Reshaping an antibody against a Pedobacter DUF2007 protein

The target is a DUF2007 domain-containing protein from an unclassified Pedobacter, possibly just one domain of it. The site is mostly helical, with nearby strands and loops at its edges. All structures and outcomes here are computed predictions, not laboratory measurements.

Target: MKNDSGRLVQVFSGDVWKAKMIESMFLEHDLPCMVKNEHMSSIESPAVSAGGFNAAEVWVAAENAELAGQLVQEFFS

Starting antibody Fv: VH: QVQLQESGAEVMKPGASVKISCKATGYTFTRYYIEWMKQRPGGGLEYIGEIKMSDGYTYYNEKFKGKATFTADTSSNTAYMQLSSLTSEDSAVYYCARFGFSFSYWGQGTTLTVSS VL: DIELTQSPATLSVTPGDSVSLSCRASQSVEKFLHWYQQKSHEPPRLLIKYATESASGIPSRFSGSGSGTDFTLSINSVETEDFGMYFCGQRYSSPITFGGGTKLEIK

Structure prediction before any mutation:
């Protein structure tokens, strides 16, 4: 059954510039993603940037979560 | 083959406005940002800002707010930068670019000369 | 804004020499430091991405090292085609900033 079709999993939360580069990396790997809060101001409160409210977030389909997680890990290594 | 083709050199008088174009080919235009840079003779590069083609979001370096305005025409795969109220300080080569994770593609540059 | 300071401003060398170009950031940019080559009347060309990774099609004589605030571009055995300007640029935080450049010229 494809009951999880369209389910999204968050693979990154944090700084908007890092989220933009992760999006670009996924695009180069033909990996669809959704980016949330990417237009947040760079002067947003620290309380909201550490994975909280207003952090930039990158989400992928659950079926791609393993590959996406590996790519994000490589981005930060 | 990704290519960014900018409009030709411009000679302008102080106080005028100019619109520089950047036509993109070889990739899906709406999936990337176009970024704009300024380079004065003998000087380093300055980032002006960027526009996201998928939704029209713009970001401007504070130094260029009120000076630069970005637009785009997705039907012709062309990004535009308008520079207003020109002064001699605006004389420079202006680049559009498409930055990505692995690759950096630059237009050939547009030379702007502002002289009285 | 993160300031990038390149040194030296000019390097005069003979083809075959090996050289190192320095880029120092005013605060940590982690690995998000890139190197570009710019020849006369051309746009910049990406050489090294993420401090140490060669861009596609870049000769192996170019290498990068460093992280945080201190970065080095090394050119092993300079060739005549390598003369020109070299810039570092950071994409760690907005606004994106670039160093003032190092001119590599023939002695």
């Amino acid at each position: 059954m494809k009951n999880d079709s369209g389910r999204l999993v968050q693979v990154f939360s944090g700084d908007v510039w890092k989220a933009k580069m992760i999006e670009s990396m996924f695009l180069e790997h033909d990996l669809p993603c959704m980016v949330k809060n990417e237009h947040m101001s760079s002067i947003e409160s620290p309380a909201v940037s550490a994975g909280g409210f207003n952090a930039a977030e990158v989400w992928v389909a659950a079926e791609n979560a393993e590959l996406a997680g590996q790519l994000v890990q490589e981005f930060f290594s | 083959q990704v290519q960014l083709q900018e409009s030709g050199a411009e000679v302008m008088k102080p106080g005028a406005s100019v619109k520089i174009s950047c036509k993109a080919t070889g990739y899906t235009f709406t999936r990337y940002y176009i970024e704009w840079m300024k380079q004065r003779p003998g000087g380093g590069l300055e980032y002006i800002g960027e526009i996201k083609m998928s939704d029209g979001y713009t970001y401007y370096n504070e130094k260029f707010k009120g000076k630069a305005t970005f637009t785009a025409d997705t039907s012709s795969n062309t990004a535009y930068m308008q520079l207003s109220s020109l002064t001699s300080e605006d004389s420079a080569v202006y680049y559009c670019a498409r930055f990505g994770f692995s690759f950096s593609y630059w237009g050939q540059g547009t030379t702007l000369t502002v002289s009285s | 804004d993160i300031e990038l300071t390149q040194s030296p401003a000019t390097l005069s060398v003979t083809p075959g020499d090996s050289v190192s170009l320095s880029c120092r950031a005013s605060q940590s940019v982690e690995k998000f430091l890139h190197w570009y080559q710019q020849k006369s009347h051309e746009p910049p060309r990406l050489l090294i991405k993420y401090a140490t990774e060669s861009a596609s099609g870049i000769p192996s004589r170019f290498s990068g090292s460093g992280s945080g605030t201190d970065f080095t571009l090394s050119i092993n055995s300079v060739e005549t085609e390598d003369f020109g300007m070299y810039f570092c640029g950071q994409r760690y935080s907005s606004p994106i900033t670039f160093g003032g450049g190092t001119k590599l010229e023939i002695k």

Numbering runs sequentially along each chain. Antibody residues are marked heavy or light, and unmarked residues are the target's.

1. Q: Heavy F99 has no steady contact, while heavy F101 packs against target S24, M25 and F75 and hydrogen-bonds through its backbone to S24 and E28. Verdict on heavy F99M+F101H, both in CDR-H3? A: Predicted beneficial, and it becomes the current lead. The methionine grazes M21. The histidine keeps the packing and the S24 bond, and now rests against E28. Heavy E35 gains a salt bridge to K20, and light Y50 meets F75. The pair may seat the loop better.

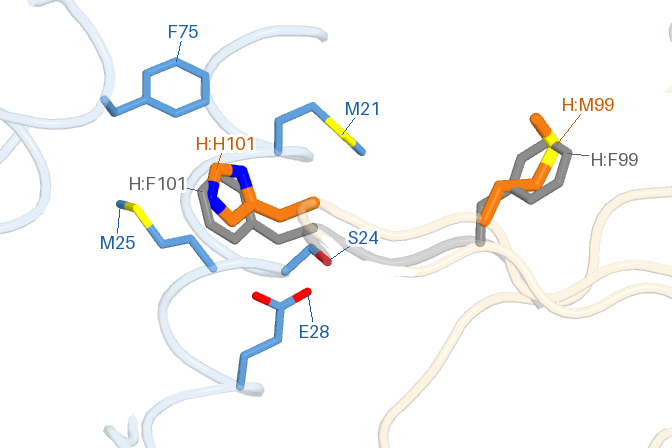
Heavy F99M+F101H near M21, S24, M25, E28 and F75, with old side chains gray, new ones orange and target residues blue. In every panel, a dashed line is a polar contact in that particular model; the description keeps to bonds found in a majority of the models.

2. Q: Heavy Y33 in CDR-H1 packs against target K20, and heavy K52 in CDR-H2 forms salt bridges with E23 and E38. Is heavy Y33V+K52D affinity-enhancing, affinity-reducing or neutral? A: Strongly affinity-reducing in the prediction, with no reliable pose. Aspartate would face like charges, and valine may be too short to cover K20.

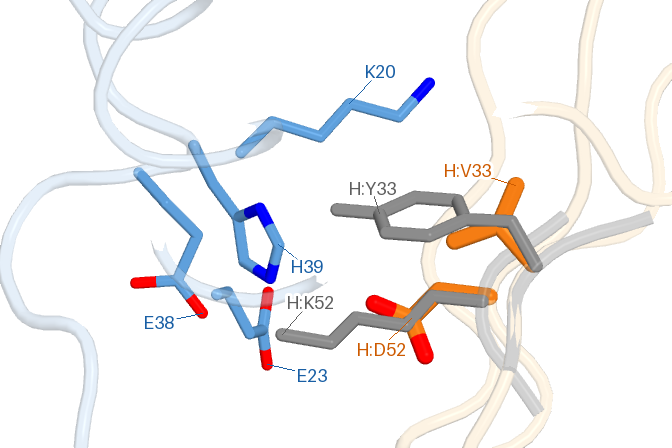
Heavy Y33V+K52D laid onto the earlier pose, near K20, E23, E38 and H39.

3. Q: Heavy E50 in CDR-H2 pairs with target K20, and light S93 in CDR-L3 brushes W17. Would heavy E50L + light S93F compromise the hold? A: Yes, severely, by prediction, and the antibody finds no convincing placement. Leucine cannot form the salt bridge, though the bulky phenylalanine could also be responsible.

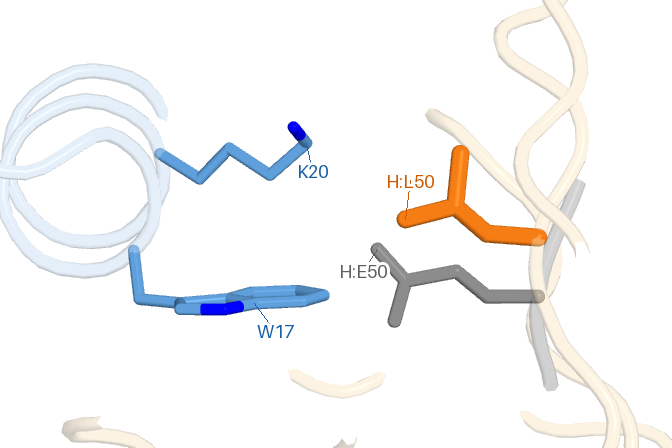
Heavy E50L near W17 and K20.

4. Q: Heavy Y32 in CDR-H1 rests on target L27, and heavy F103 in CDR-H3 on E28. Verdict on heavy Y32R+F103Y? A: Predicted detrimental. The new tyrosine still meets E28, but the arginine makes no lasting contact, and heavy R31 also leaves L27. Uncovering that hydrophobic leucine is a plausible cost.

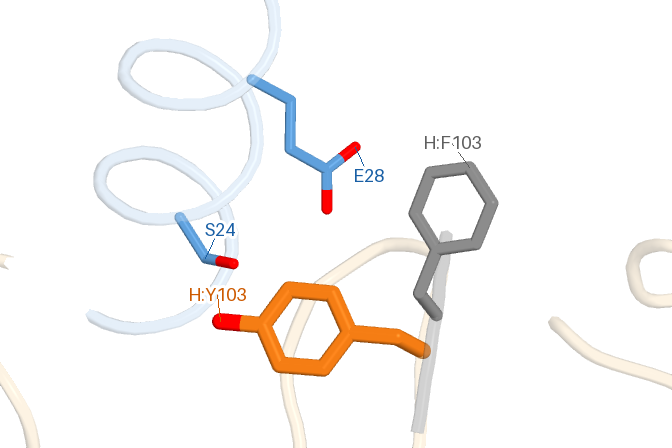
Heavy F103Y near S24 and E28.

5. Q: Heavy R31 lies against target L27, and heavy H101 against S24, M25, E28 and F75. How should heavy R31F+H101D be classified? A: As predicted to reduce affinity sharply, leaving the pose uncertain. Aspartate beside E28 and two hydrophobic side chains looks unfavorable, although the phenylalanine's part is unknown.

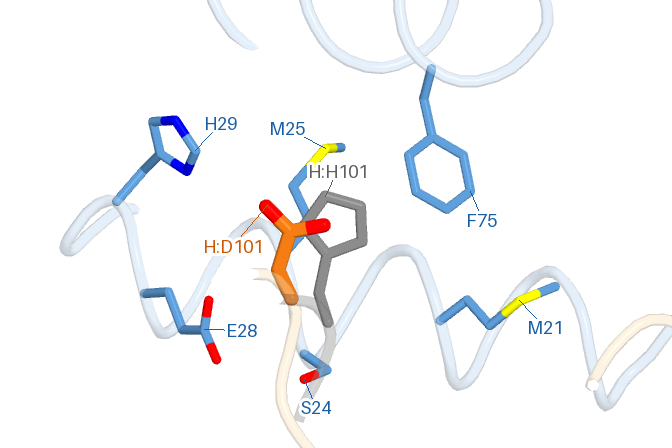
Heavy H101D near M21, S24, M25, E28, H29 and F75.

6. Q: Heavy K52 bridges to target E23 and E38, while heavy G100 only skims M21, S24 and E28. Would heavy K52R+G100N weaken the hold? A: Unlikely; it is predicted to tighten, and this becomes the current lead. The pose shifts, with arginine hydrogen-bonding to N37 and asparagine to S24. Heavy Y33 adds packing and a hydrogen bond to E23, and heavy E35 meets W17. Heavy D55 leaves H39 and the like-charged E38, while light S94 leaves W17. New bonds and less repulsion may outweigh the losses.

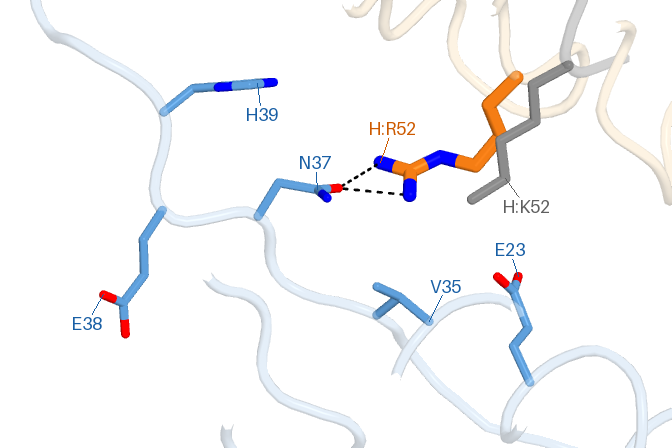
Heavy K52R near E23, V35, N37, E38 and H39.

7. Q: Heavy R52 hydrogen-bonds to target N37. Verdict on heavy R52Y? A: Predicted highly detrimental, with no trustworthy pose. Tyrosine can hydrogen-bond too, but it probably lacks the flexibility and positive charge that suit this spot near E23.

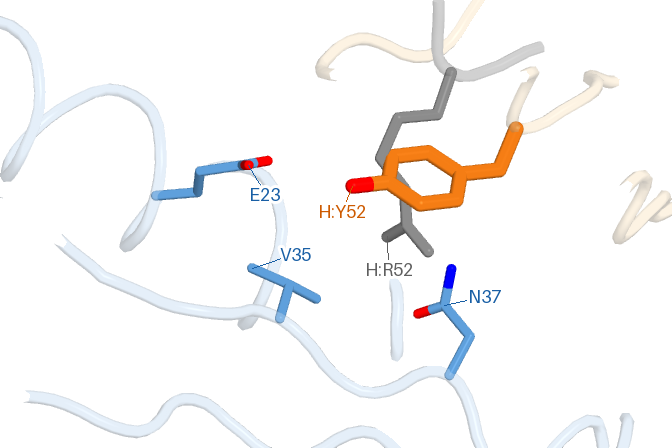
Heavy R52Y near E23, V35 and N37.

8. Q: Light Y92 in CDR-L3 packs against target K18. Does light Y92Q enhance affinity, reduce it or leave it alone? A: It is predicted to enhance it, and becomes the current lead. Glutamine hydrogen-bonds to K18, light E30 gains a salt bridge to the same lysine, and light S94 bonds to D15. Removing the ring may let polar partners reach the lysine's charged tip.

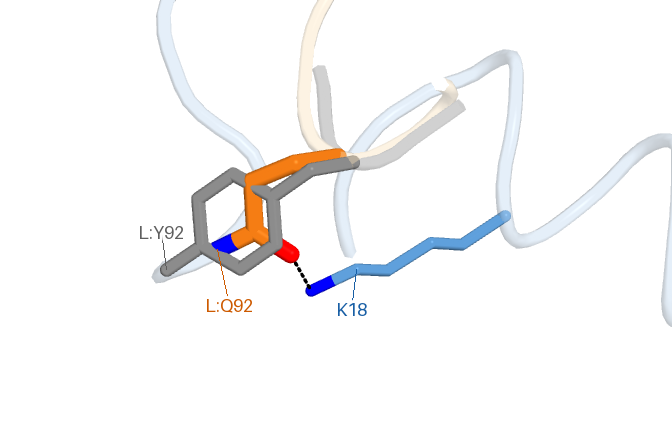
Light Y92Q beside K18.

9. Q: Heavy R52 bonds to target N37, and light I96 in CDR-L3 packs against W17. Would heavy R52T + light I96M compromise the hold? A: Yes, the predicted loss is large. Threonine only grazes K20, and methionine has no stable partner. As the pose shifts, heavy Y32 loses L27 and heavy Y33 loses E23. New contacts (heavy Y33 with M21, heavy Y57 with N54, light F32 with W17) apparently cannot compensate.

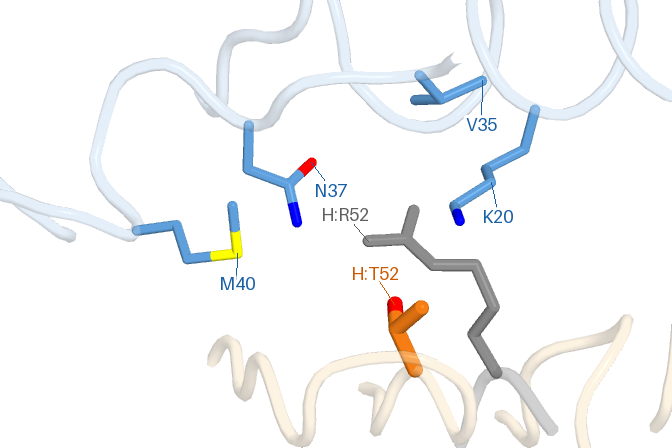
Heavy R52T near K20, V35, N37 and M40.

10. Q: With heavy R52 still bonded to target N37, what is the verdict on heavy R52K? A: Predicted neutral, so the current lead keeps arginine. Lysine trades the N37 bond for a salt bridge to E23. Either long, positive side chain seems to serve, which hints that trial 6's gain owed more to heavy G100N.

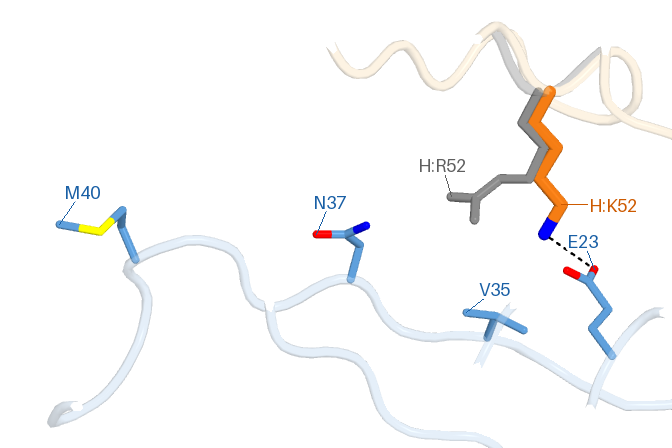
Heavy R52K near E23, V35, N37 and M40.

11. Q: Heavy M99 now packs against target W17, and heavy H101 against S24, M25, E28 and F75. How does heavy M99E+H101T classify? A: Strongly affinity-reducing, as modelled. Glutamate just brushes K20 and M21, while threonine touches M21 and F75 and bonds to E28. Heavy Y47 loses its contacts with W17, heavy E50 loses its bond to it, and light R91 nears the like-charged K20. Disrupting the tryptophan's surroundings probably contributes.

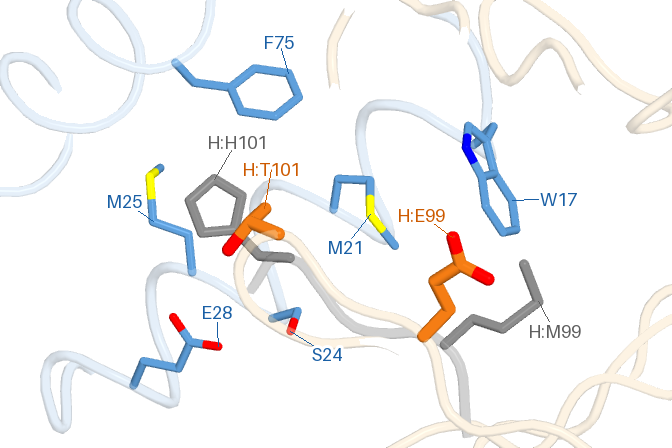
Heavy M99E+H101T near W17, M21, S24, M25, E28 and F75.

12. Q: Heavy E50 bonds to target W17 and forms a salt bridge with K20, while light R91 in CDR-L3 lies across W17 and M21. Would heavy E50A + light R91S loosen the hold? A: Yes, greatly, in the prediction, and no dependable pose emerges. Both replacements are short, probably leaving gaps around W17 and costing K20 a partner.

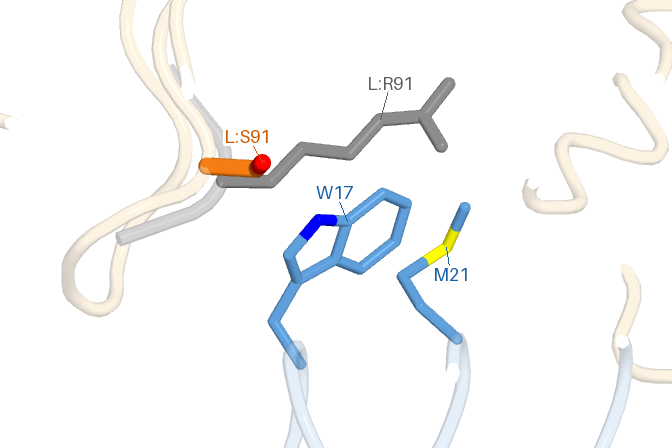
Light R91S near W17 and M21.

13. Q: Heavy Y33 packs against target K20 and E23 and hydrogen-bonds to E23. Verdict on heavy Y33H? A: Predicted very detrimental, with the placement unresolved. Histidine is aromatic but shorter, so it probably cannot both cover K20 and reach E23.

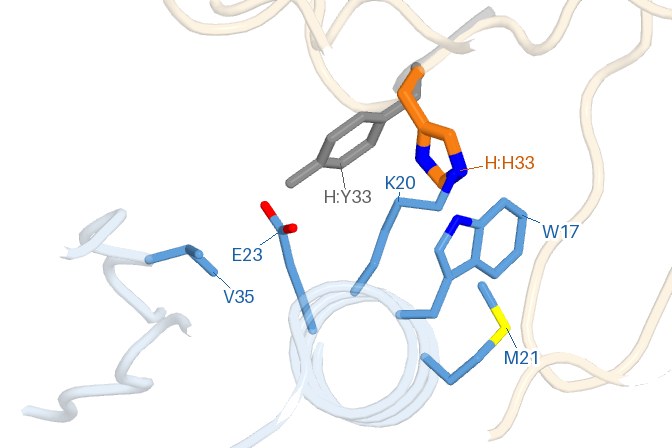
Heavy Y33H laid onto the earlier pose, near W17, K20, M21, E23 and V35.

14. Q: Heavy E50 engages target W17 and K20, and light R91 covers W17 and M21. Is heavy E50V + light R91W enhancing, reducing or neutral? A: It is expected to reduce affinity heavily, and yields no credible pose. Valine removes the charge facing K20, and a rigid tryptophan may crowd W17. Either could be responsible.

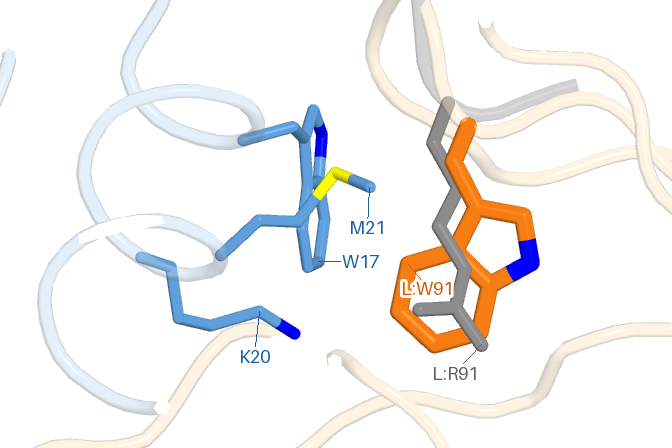
Light R91W near W17, K20 and M21.

15. Q: Heavy F103 now makes only glancing contact with target E28. Would heavy F103I compromise the hold? A: Unlikely; the predicted hold is about the same, and the current lead stays. Isoleucine makes no persistent contact, suggesting the ring adds little to the interface.

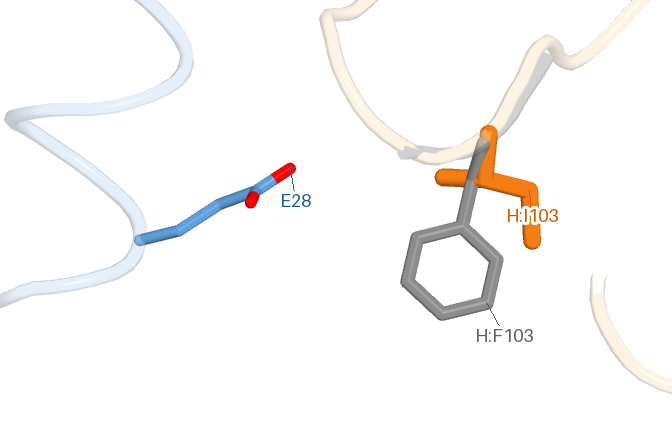
Heavy F103I near E28.

16. Q: Heavy R52 bonds to target N37. Light K31 in CDR-L1 bonds to the backbone of F75 and S77 and packs against F76. Verdict on heavy R52I + light K31H? A: Predicted severely detrimental, without a settled pose. Isoleucine offers neither charge nor a side-chain hydrogen bond, and histidine may fall short of the backbone at the helix's end.

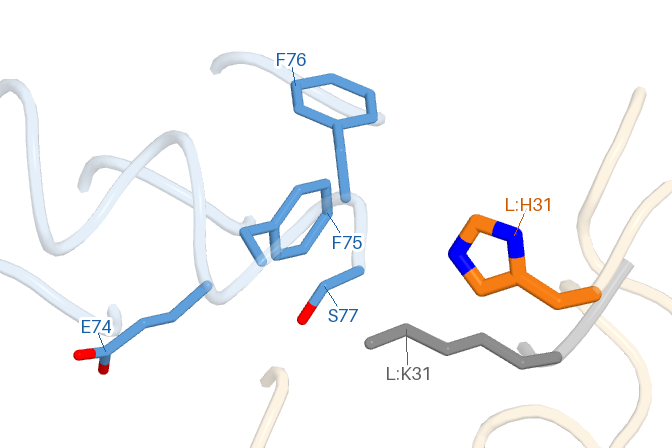
Light K31H near E74, F75, F76 and S77.

17. Q: Light R91 packs against target W17 and M21. How should light R91K be classified? A: Neutral by prediction, so the current lead is kept. Lysine preserves both contacts, though heavy E50 loses its bond to W17. A long, flexible, positive side chain appears sufficient.

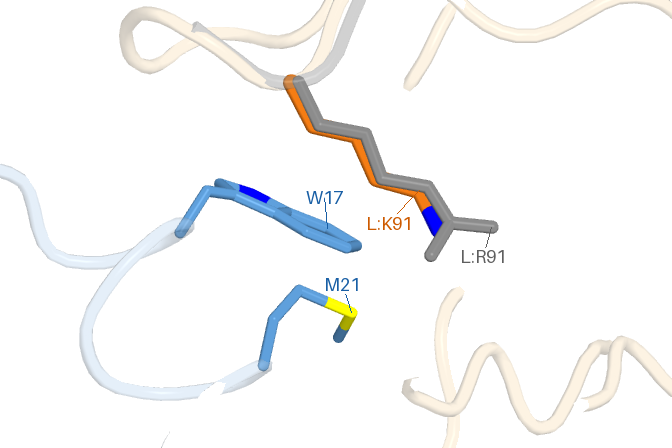
Light R91K near W17 and M21.

The best design comes from trial 8. It carries heavy K52R+F99M+G100N+F101H and light Y92Q, has a confidently modelled interface, and is predicted to bind far better than the start.

Final Fv: VH: QVQLQESGAEVMKPGASVKISCKATGYTFTRYYIEWMKQRPGGGLEYIGEIRMSDGYTYYNEKFKGKATFTADTSSNTAYMQLSSLTSEDSAVYYCARMNHSFSYWGQGTTLTVSS VL: DIELTQSPATLSVTPGDSVSLSCRASQSVEKFLHWYQQKSHEPPRLLIKYATESASGIPSRFSGSGSGTDFTLSINSVETEDFGMYFCGQRQSSPITFGGGTKLEIK

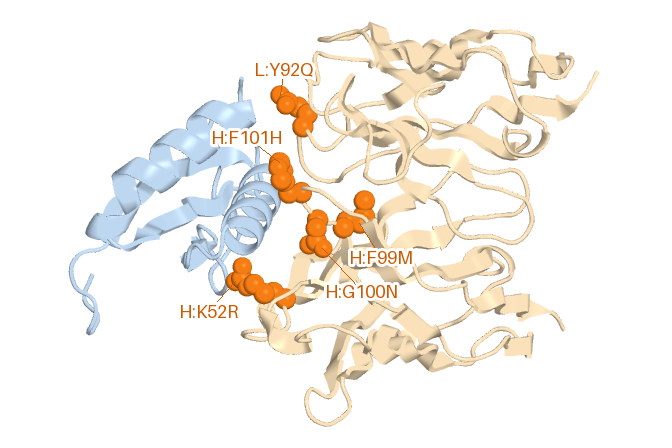
The final complex, target pale blue and antibody pale orange, with side chains that differ from the start as orange spheres.

What does this target want? The predictions favor enclosing W17 with heavy Y47, heavy M99, light I96 and a long arginine or lysine at light 91. They favor acids at heavy 35 and 50 for K20, tyrosine at heavy 33 spanning K20 and E23, and arginine or lysine at heavy 52. Target K18 suits polar partners, here light Q92 and light E30.

Farther along, the favored design bonds to S24 through heavy N100, lays the heavy H101 ring against M25 and F75, and covers L27 with heavy Y32. Light K31 reaches the backbone of F75 and S77, while heavy 103 tolerates isoleucine.

The clearest things to avoid are histidine at heavy 33 and tyrosine at heavy 52, each tested alone. Paired substitutions also argue, less directly, against removing the acid at heavy 50, putting acids at heavy 52, 99 or 101, and making light 91 tiny or bulky.